# Designing a nanobody against a Clostridium DUF5643 protein

The target is a DUF5643 domain-containing protein from Clostridium, possibly just one domain of it.

Target sequence: MLKIDTKEIKLNNSFTLENGEKIILEKYTSNALGQNIFCRVENYNKNESYDIALRGTDDLGNKVGFFMKRSSKDSMVLRYSNIDRNLDENAKELILTPYAVKFPEQGGKLSNDFEQVGEEFKISLE

Starting nanobody, numbered sequentially along the chain: QVQLQESGGGLVQPGGSLRLSCAASGTPLSRIETGWYRQAPGKERELVASITSGGITEYAESVEGRFTISRDNVKNTLYLQMNSLKPEDTAMYYCRDWFTSSWGQGTQVTVSS

The two are predicted to dock like this:
Amino acid sequence: MLKIDTKEIKLNNSFTLENGEKIILEKYTSNALGQNIFCRVENYNKNESYDIALRGTDDLGNKVGFFMKRSSKDSMVLRYSNIDRNLDENAKELILTPYAVKFPEQGGKLSNDFEQVGEEFKISLE
Amino acid sequence: QVQLQESGGGLVQPGGSLRLSCAASGTPLSRIETGWYRQAPGKERELVASITSGGITEYAESVEGRFTISRDNVKNTLYLQMNSLKPEDTAMYYCRDWFTSSWGQGTQVTVSS
Repeated sequence: MLKIDTKEIKLNNSFTLENGEKIILEKYTSNALGQNIFCRVENYNKNESYDIALRGTDDLGNKVGFFMKRSSKDSMVLRYSNIDRNLDENAKELILTPYAVKFPEQGGKLSNDFEQVGEEFKISLE
Repeated sequence: QVQLQESGGGLVQPGGSLRLSCAASGTPLSRIETGWYRQAPGKERELVASITSGGITEYAESVEGRFTISRDNVKNTLYLQMNSLKPEDTAMYYCRDWFTSSWGQGTQVTVSS
């Protein structure tokens, strides 16, 4: 059985949603399956859920984004995605701003109107 | 800039099958990661399946072995083949792209006798 080599970097950034939920970035991982940011969620509100994106650039000027792929009451995974490519292997820093949009409580049309929910922050990739 | 349109939902008996389609425009699906989510009444939205630009797939444990995500790069369409459907698969199903973080409008799947 082959293990997938994973680069891990501890994080301590956070932001708070309007409903009081606090999203705490704990870990960045990078491996052959992609790049992810693992988050812990405090003050979970099951009646108000949000889609989350971190958007910005790396230190080389490339646009970057991490988008919510999975979530639960106490955790969230934000996955790097970009057209045709993984995060540039030479990037040393990410400059990110958190955005969110509220999901409807029940089914129906979902909104794509993300709004900024926190201040810009930096993540070192070294 | 990516636009997504789901179709193929409907009413089906337990044990039946459906194939959902998500027609995309604006960007070739072969270049981005996309997937399917579902949300049942009173439940949280959950990731059902995803496929990377390179074709690597992931599935929720509850659907693995029964559902298959695929894509047709000529039609620029994402599919979810759903076999052996159960009442608990009843939900609104959405496709999503992780490049522009866009969602489709949803298509209803109802599994009942």

Nothing here is measured: the structures are predictions, and every outcome is inferred from them.

## Round 1

In the binder's CDR3, W98 lies against target F67 and K69 and hydrogen-bonds to M68 and S81, while F99 rests on target N82 and I83. What does W98E/F99Y do?

Result: A predicted gain, and the variant becomes the reference, the design to beat. E98 keeps only the F67 contact, and Y99 touches the same residues as before. The contacts do not explain the improvement.

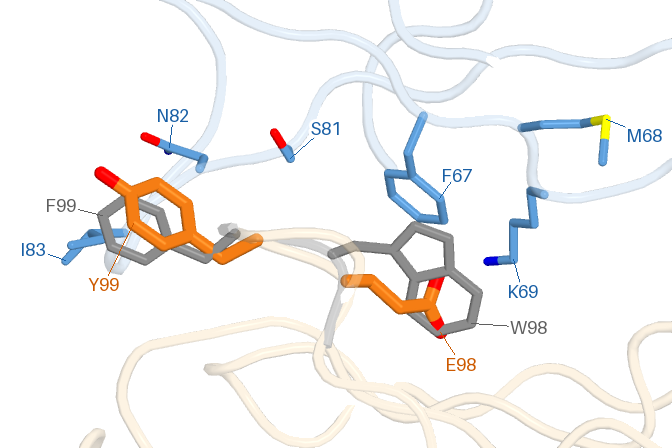
W98E/F99Y beside target F67, K69, N82 and I83, with old side chains gray, new ones orange and target residues blue. The close-ups each come from a single predicted structure, whose polar contacts are dashed; the text goes by what most predictions agree on, which may be fewer bonds.

## Round 2

Binder Y99 covers target N82 and I83, and S101 hydrogen-bonds to target D51 and touches F114. How does Y99H/S101G fare?

Result: A large predicted loss, with no reliable pose. A smaller ring may cover I83 less well, and glycine may loosen the loop.

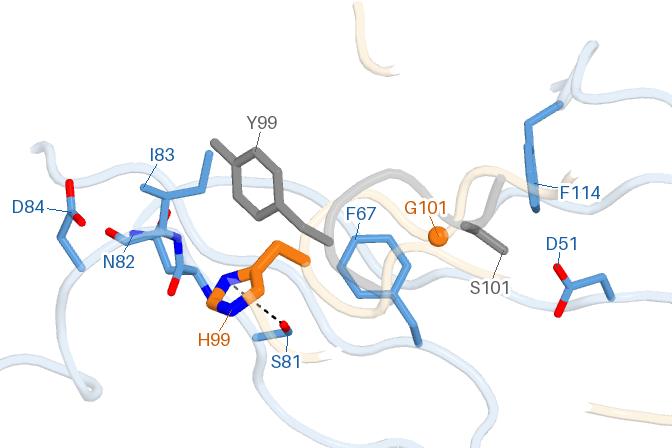
Y99H/S101G with target D51, N82, I83 and F114.

## Round 3

E58, in the binder's CDR2, forms salt bridges with target K69 and R70. What if it shortens while the side chains beside target I83 and F114 become phenylalanine, in E58D/Y99F/S101F?

Result: The combination is predicted to be very harmful, and the binder cannot be placed with confidence. Crowding at 101 is one possible cause.

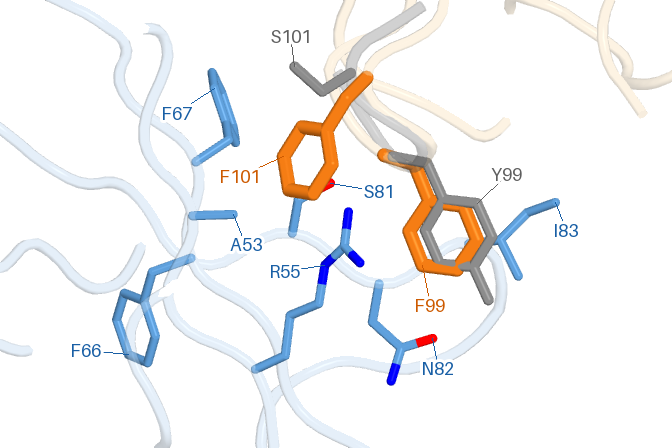
Y99F/S101F with target R55, F67, N82 and I83.

## Round 4

Binder S50, in CDR2, hydrogen-bonds to target K69, and Y99 still meets N82 and I83. What comes of S50E/Y99F?

Result: The predicted loss is large and the pose uncertain. Glutamate complements lysine in charge but may be too long here. The missing tyrosine hydroxyl could also matter.

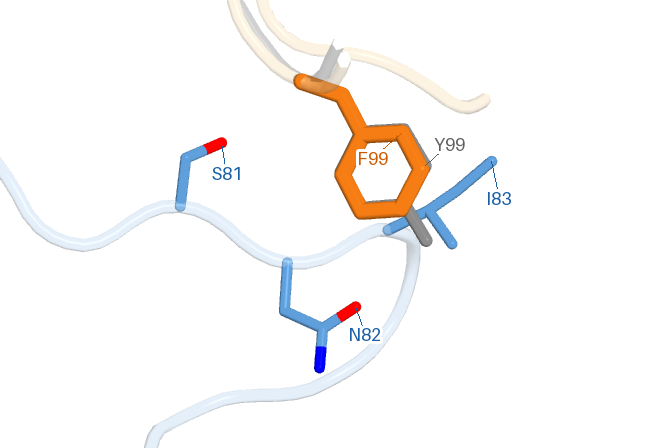
Y99F with target S81, N82 and I83.

## Round 5

Binder S50 and E58 both engage target K69, and S101 bonds to D51. What is the effect of S50Q/E58Y/S101N?

Result: No dependable complex emerges, a large predicted loss. Removing the acid that pairs with target K69 and R70 may contribute, as may enlarging both serines.

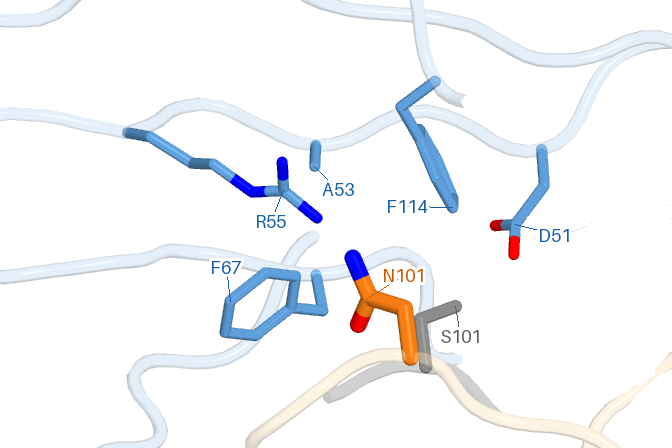
S101N with target D51, F67 and F114.

## Round 6

Binder S53, in CDR2, only grazes target D84 and R85. E58 pairs with K69 and R70, and E98 touches F67. Where does S53H/E58D/E98F lead?

Result: To a predicted gain and a new reference. H53 lies against target D84 and bonds to its backbone, D58 keeps both salt bridges, and F98 meets F67 while its backbone bonds to S81. The added contact at 53 and the aromatic pairing at 98 are both plausible contributors.

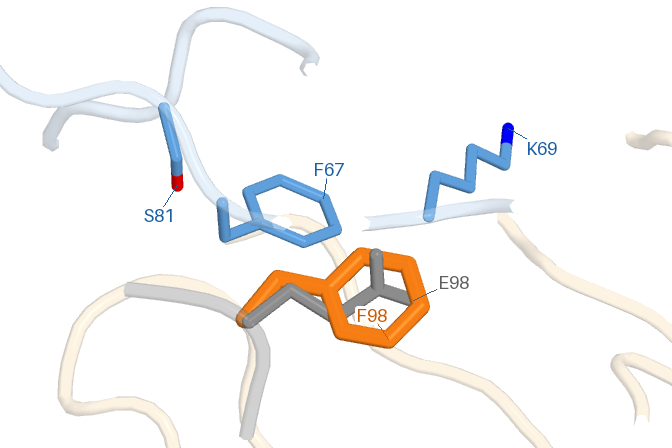
E98F with target F67, K69 and S81.

## Round 7

E33, in the binder's CDR1, forms salt bridges with target K69 and R79. D58 also pairs with K69, and F98 rests against F67. What happens with E33K/D58E/F98V?

Result: These changes are predicted to be very harmful, leaving no trustworthy pose. Lysine at 33 would face two positive side chains, so repulsion is a likely factor, alongside the missing ring at 98.

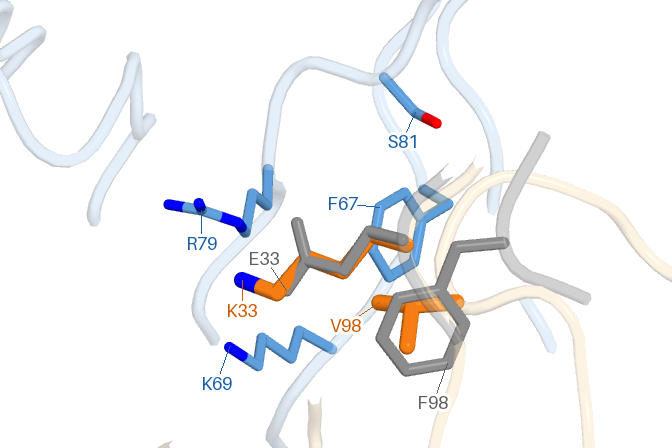
E33K/F98V laid onto the earlier design's pose, with target F67, K69 and R79.

## Round 8

R31, in the binder's CDR1, touches target I83 and holds D84 through a salt bridge and a backbone hydrogen bond. Y99 also meets I83. How does R31V/Y99Q compare?

Result: It brings a large predicted loss. V31 only brushes I83 and loses D84. Q99 bonds to target S81 and still touches I83, but this apparently cannot replace the charge pair and the ring.

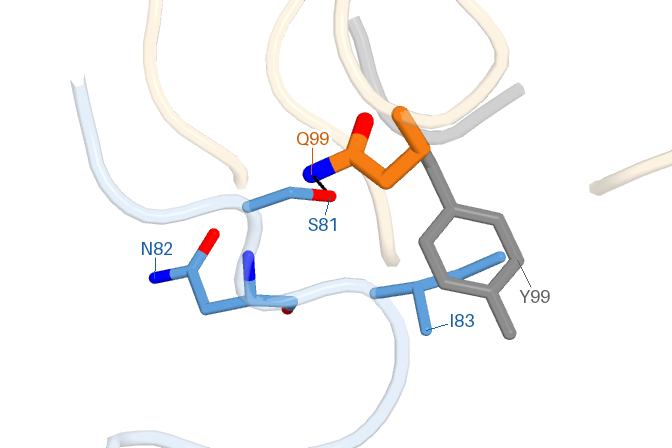
Y99Q with target S81, N82 and I83.

## Round 9

Binder L29, in CDR1, has no stable target contact, D58 pairs with target K69 and R70, and S102, in CDR3, grazes N112. What does L29F/D58E/S102N do?

Result: It is predicted to be harmless but no better, so the reference stays. F29 still has no steady partner, E58 keeps the salt bridges, and N102 bonds to target N112. Either acid seems to serve at 58.

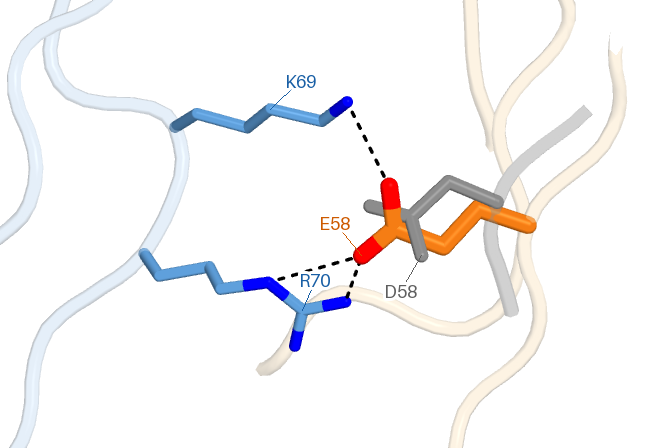
D58E with target K69 and R70.

## Round 10

Binder F98 lies against target F67, and S101 against F114. With the same changes at noncontacting L29 and salt-bridging D58, how does L29F/D58E/F98L/S101G fare?

Result: A predicted loss. L98 keeps the backbone bond to target S81 but loses F67, and G101 scarcely reaches its neighbors. Since the changes at 29 and 58 were tolerated in round 9, thinner packing against the target's two phenylalanines is the likelier cause.

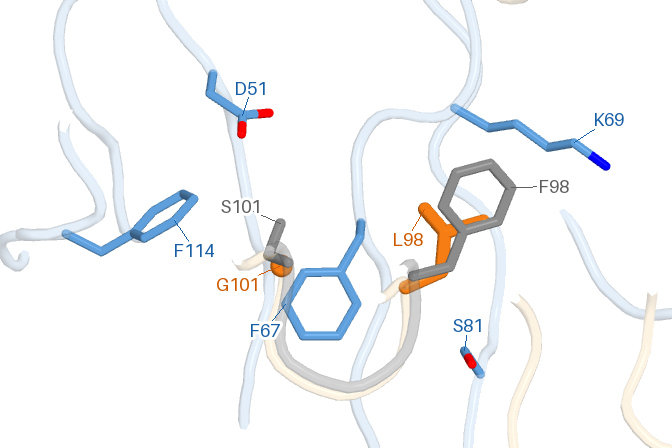
F98L/S101G with target F67, S81 and F114.

## Round 11

Binder H53 bonds to the backbone of target D84, and D58 pairs with K69 and R70. What follows from H53N/D58W?

Result: The pair is predicted to be very harmful. N53 hardly reaches D84, W58 finds no steady partner, and binder S50 loses its bond to K69. Giving up polar anchors at two sites probably accounts for it.

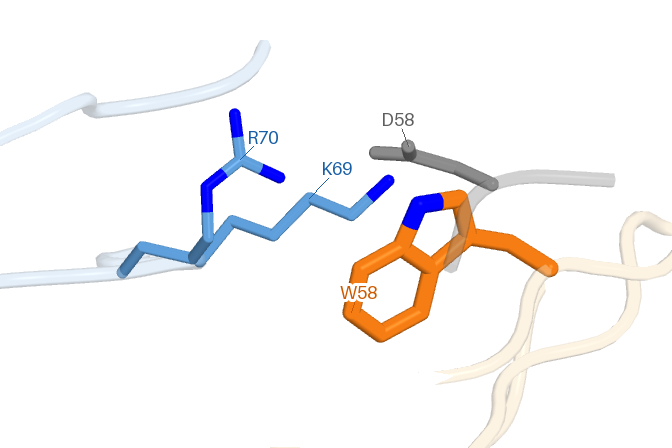
D58W with target K69 and R70.

## Round 12

Binder Y99 sits against target N82 and I83, and S101 against F114. What if both become glutamine, in Y99Q/S101Q?

Result: A large predicted loss follows. Q101 adds a bond to target R55 and contact with F67, while Q99 retains only I83. New contacts need not mean a better design, and Y99Q, shared with round 8, is a suspect.

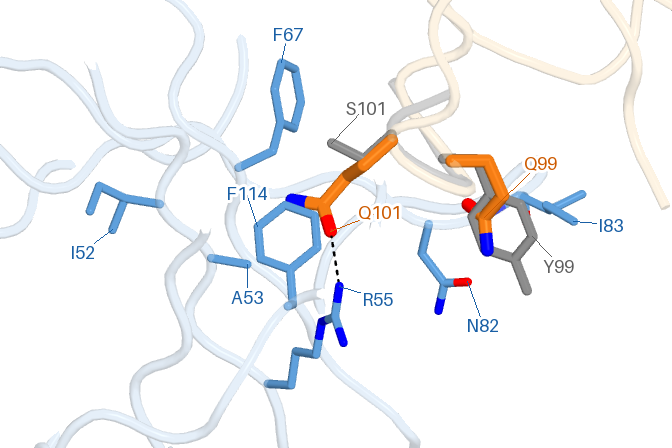
Y99Q/S101Q with target R55, F67, I83 and F114.

## Round 13

Binder S101 touches target F114. What happens when it becomes alanine alongside the round 9 changes, at noncontacting L29, salt-bridging D58 and S102 near target N112, giving L29F/D58E/S101A/S102N?

Result: The set is predicted to be helpful and becomes the reference. A101 stays against F114, and N102 rests on N112. Only S101A separates this variant from round 9, so it earns the credit in this background. A small nonpolar side chain probably suits the aromatic surface better than a hydroxyl.

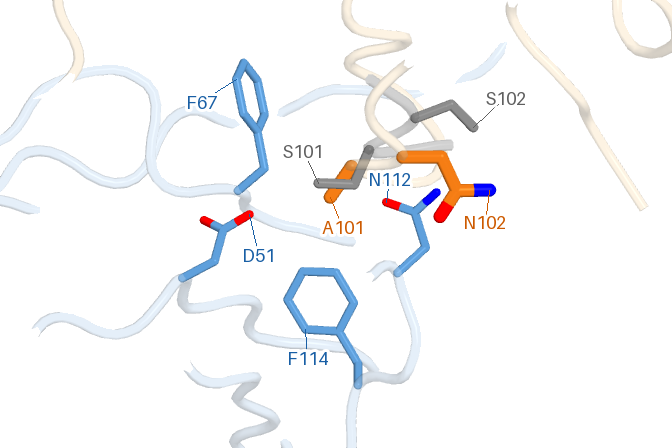
S101A/S102N with target F67, N112 and F114.

## Round 14

Binder I32 and Y99 both touch target I83, and Y99 now also bonds to K63. The backbone of binder T100 bonds to target R55, and A101 meets F114. What does I32M/Y99S/T100S/A101Y do?

Result: It produces a large predicted loss. Y101 reaches target A53, F67 and F114, but M32 loses I83, S99 keeps only I83, and S100 loses R55. Binder R31 also gives up its backbone bond to D84, suggesting that CDR1 is displaced.

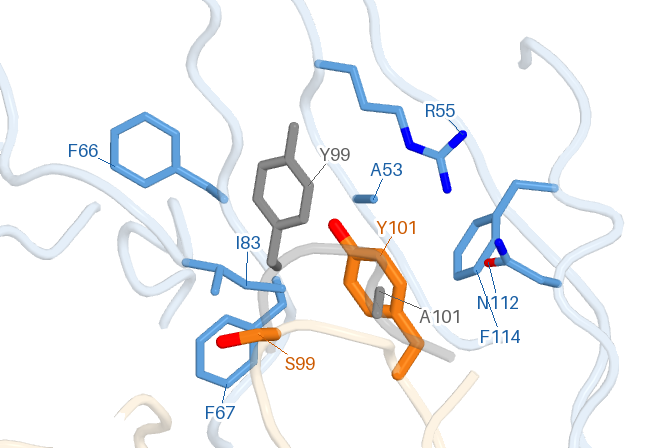
Y99S/A101Y with target A53, F67, I83 and F114.

## Round 15

Binder R31 holds target I83 and D84, T52 in CDR2 skims R79, and F98 lies against F67 and K69. How does R31Y/T52D/F98I turn out?

Result: The predicted loss is large. Neither Y31 nor D52 makes a steady contact, and I98 only grazes F67. Losing both the D84 salt bridge and the aromatic packing probably weakens the modelled interface.

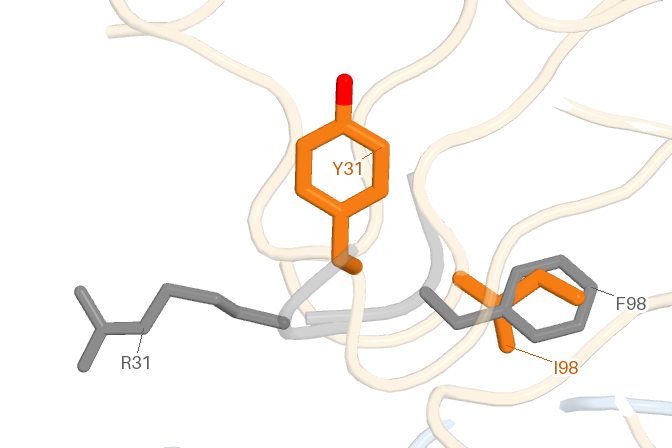
R31Y/F98I with the old binder laid onto the new pose, where no target residue is close enough to be drawn.

## Round 16

Binder T27, in CDR1, touches target I83, while T52 is at the fringe of R79. What is the effect of T27S/T52L?

Result: The pair is predicted to be neutral, and the reference is kept. L52 settles against R79, but S27 lets go of I83 and binder S50 loses its bond to K69. These shifts may cancel, or each may matter little.

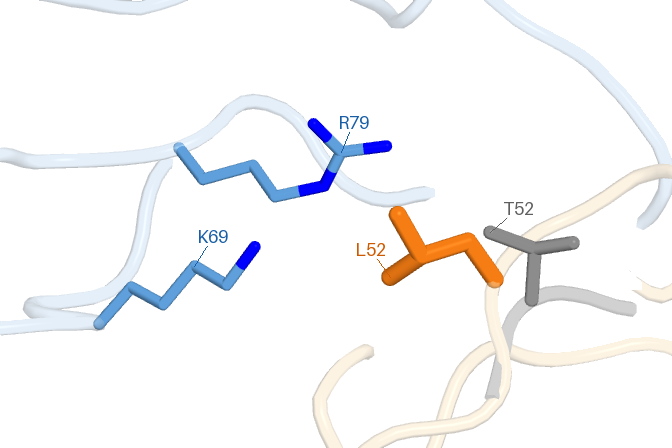
T52L with target K69 and R79.

## Round 17

Binder F98 meets target F67, K69 and S81, Y99 meets K63, N82 and I83, and N102 touches N112. What comes of F98W/Y99W/N102S?

Result: A large predicted loss. Both tryptophans keep the packing partners, but W98 trades the S81 bond for one to M68, W99 loses K63, and S102 hardly touches N112. Aromatic character alone seems insufficient, and two bulky neighbors may strain the loop.

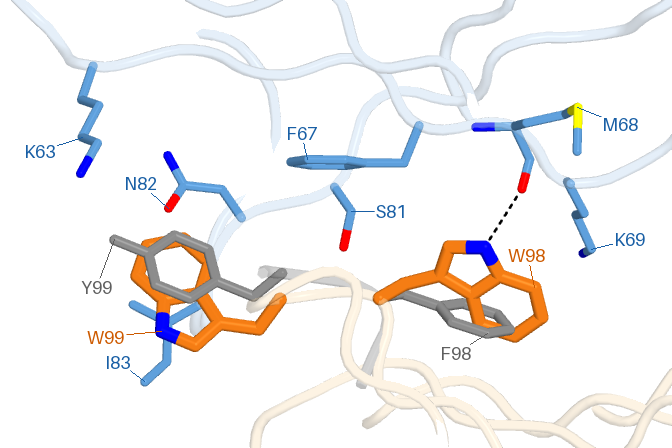
F98W/Y99W with target K63, F67, M68 and I83.

## Round 18

R96, in the binder's CDR3, forms a salt bridge with target D51 and bonds to the M68 backbone. F98 and A101 meet target F67 and F114. How does R96S/F98V/A101L fare?

Result: It is predicted to be very harmful, with no convincing pose. Serine cannot replace arginine's charge or reach, though the changes at 98 and 101 could contribute just as much.

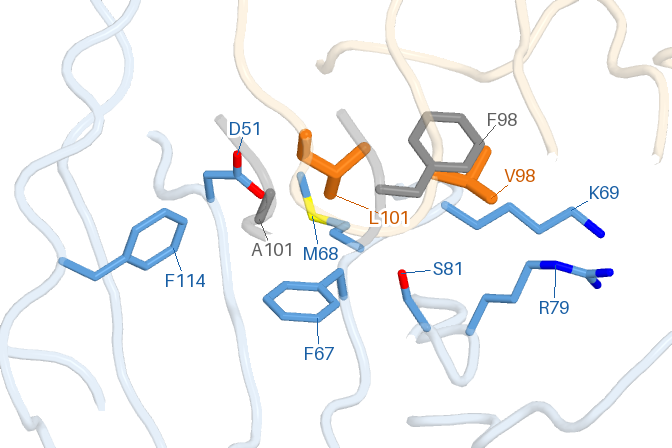
F98V/A101L with target D51, F67, K69 and F114.

## Round 19

Binder S50 hydrogen-bonds to target K69, and F98 lies against both K69 and F67. What does S50D/F98I do?

Result: The outcome is a large predicted loss. D50 forms a salt bridge with K69, but I98 keeps only its backbone bond to S81. The missing ring may outweigh the new pairing, or a third acid near K69 may be unwelcome.

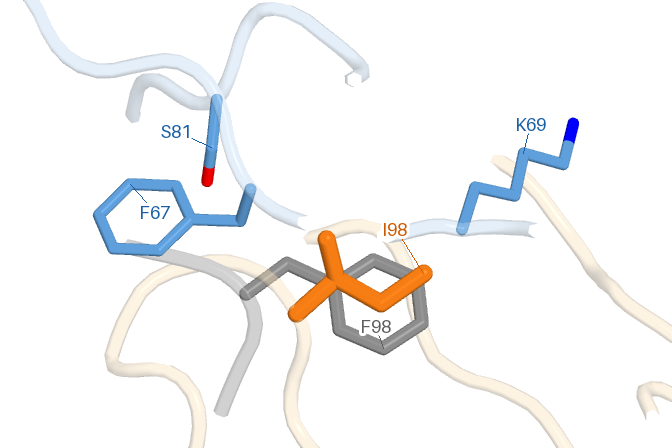
F98I with target F67, K69 and S81.

## The final design

The best design comes from round 13 and differs from the start by L29F/S53H/W98F/F99Y/S101A/S102N. It shows a large predicted gain over the start, with a confidently modelled interface.

Final sequence: QVQLQESGGGLVQPGGSLRLSCAASGTPFSRIETGWYRQAPGKERELVASITHGGITEYAESVEGRFTISRDNVKNTLYLQMNSLKPEDTAMYYCRDFYTANWGQGTQVTVSS

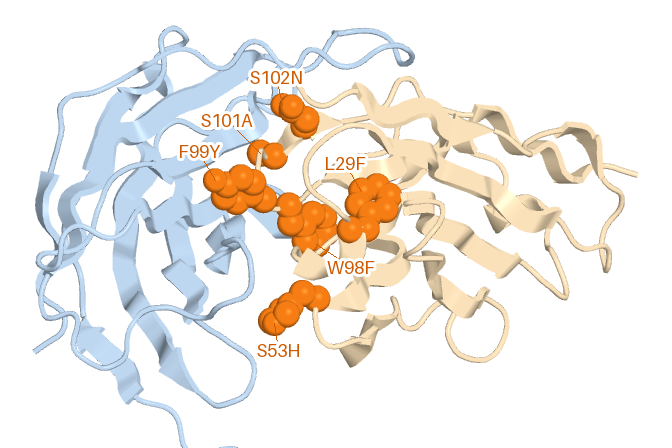
The whole final complex, target pale blue and binder pale orange, with side chains that differ from the start as orange spheres.

## What this target wants

The predictions favor complementary charges. Binder E33 and an acid at 58 face the target's basic K69, R70 and R79, while binder R31 and R96 pair with target D84 and D51. Binder S50 bonds to K69, and H53 to the D84 backbone.

In CDR3, they favor phenylalanine at 98 against target F67, tyrosine at 99 against N82 and I83, and alanine at 101 against F114. Binder framework residues Y37, R45, L47, Y94 and W103 complete the interface around target K69, F103 and L110, but no round tests them.

The predictions argue against removing the charge pairs, replacing S50 or Y99, using aliphatic side chains at 98, and putting glycine or anything bulky at 101. These warnings come from combined changes, so the share of each remains uncertain.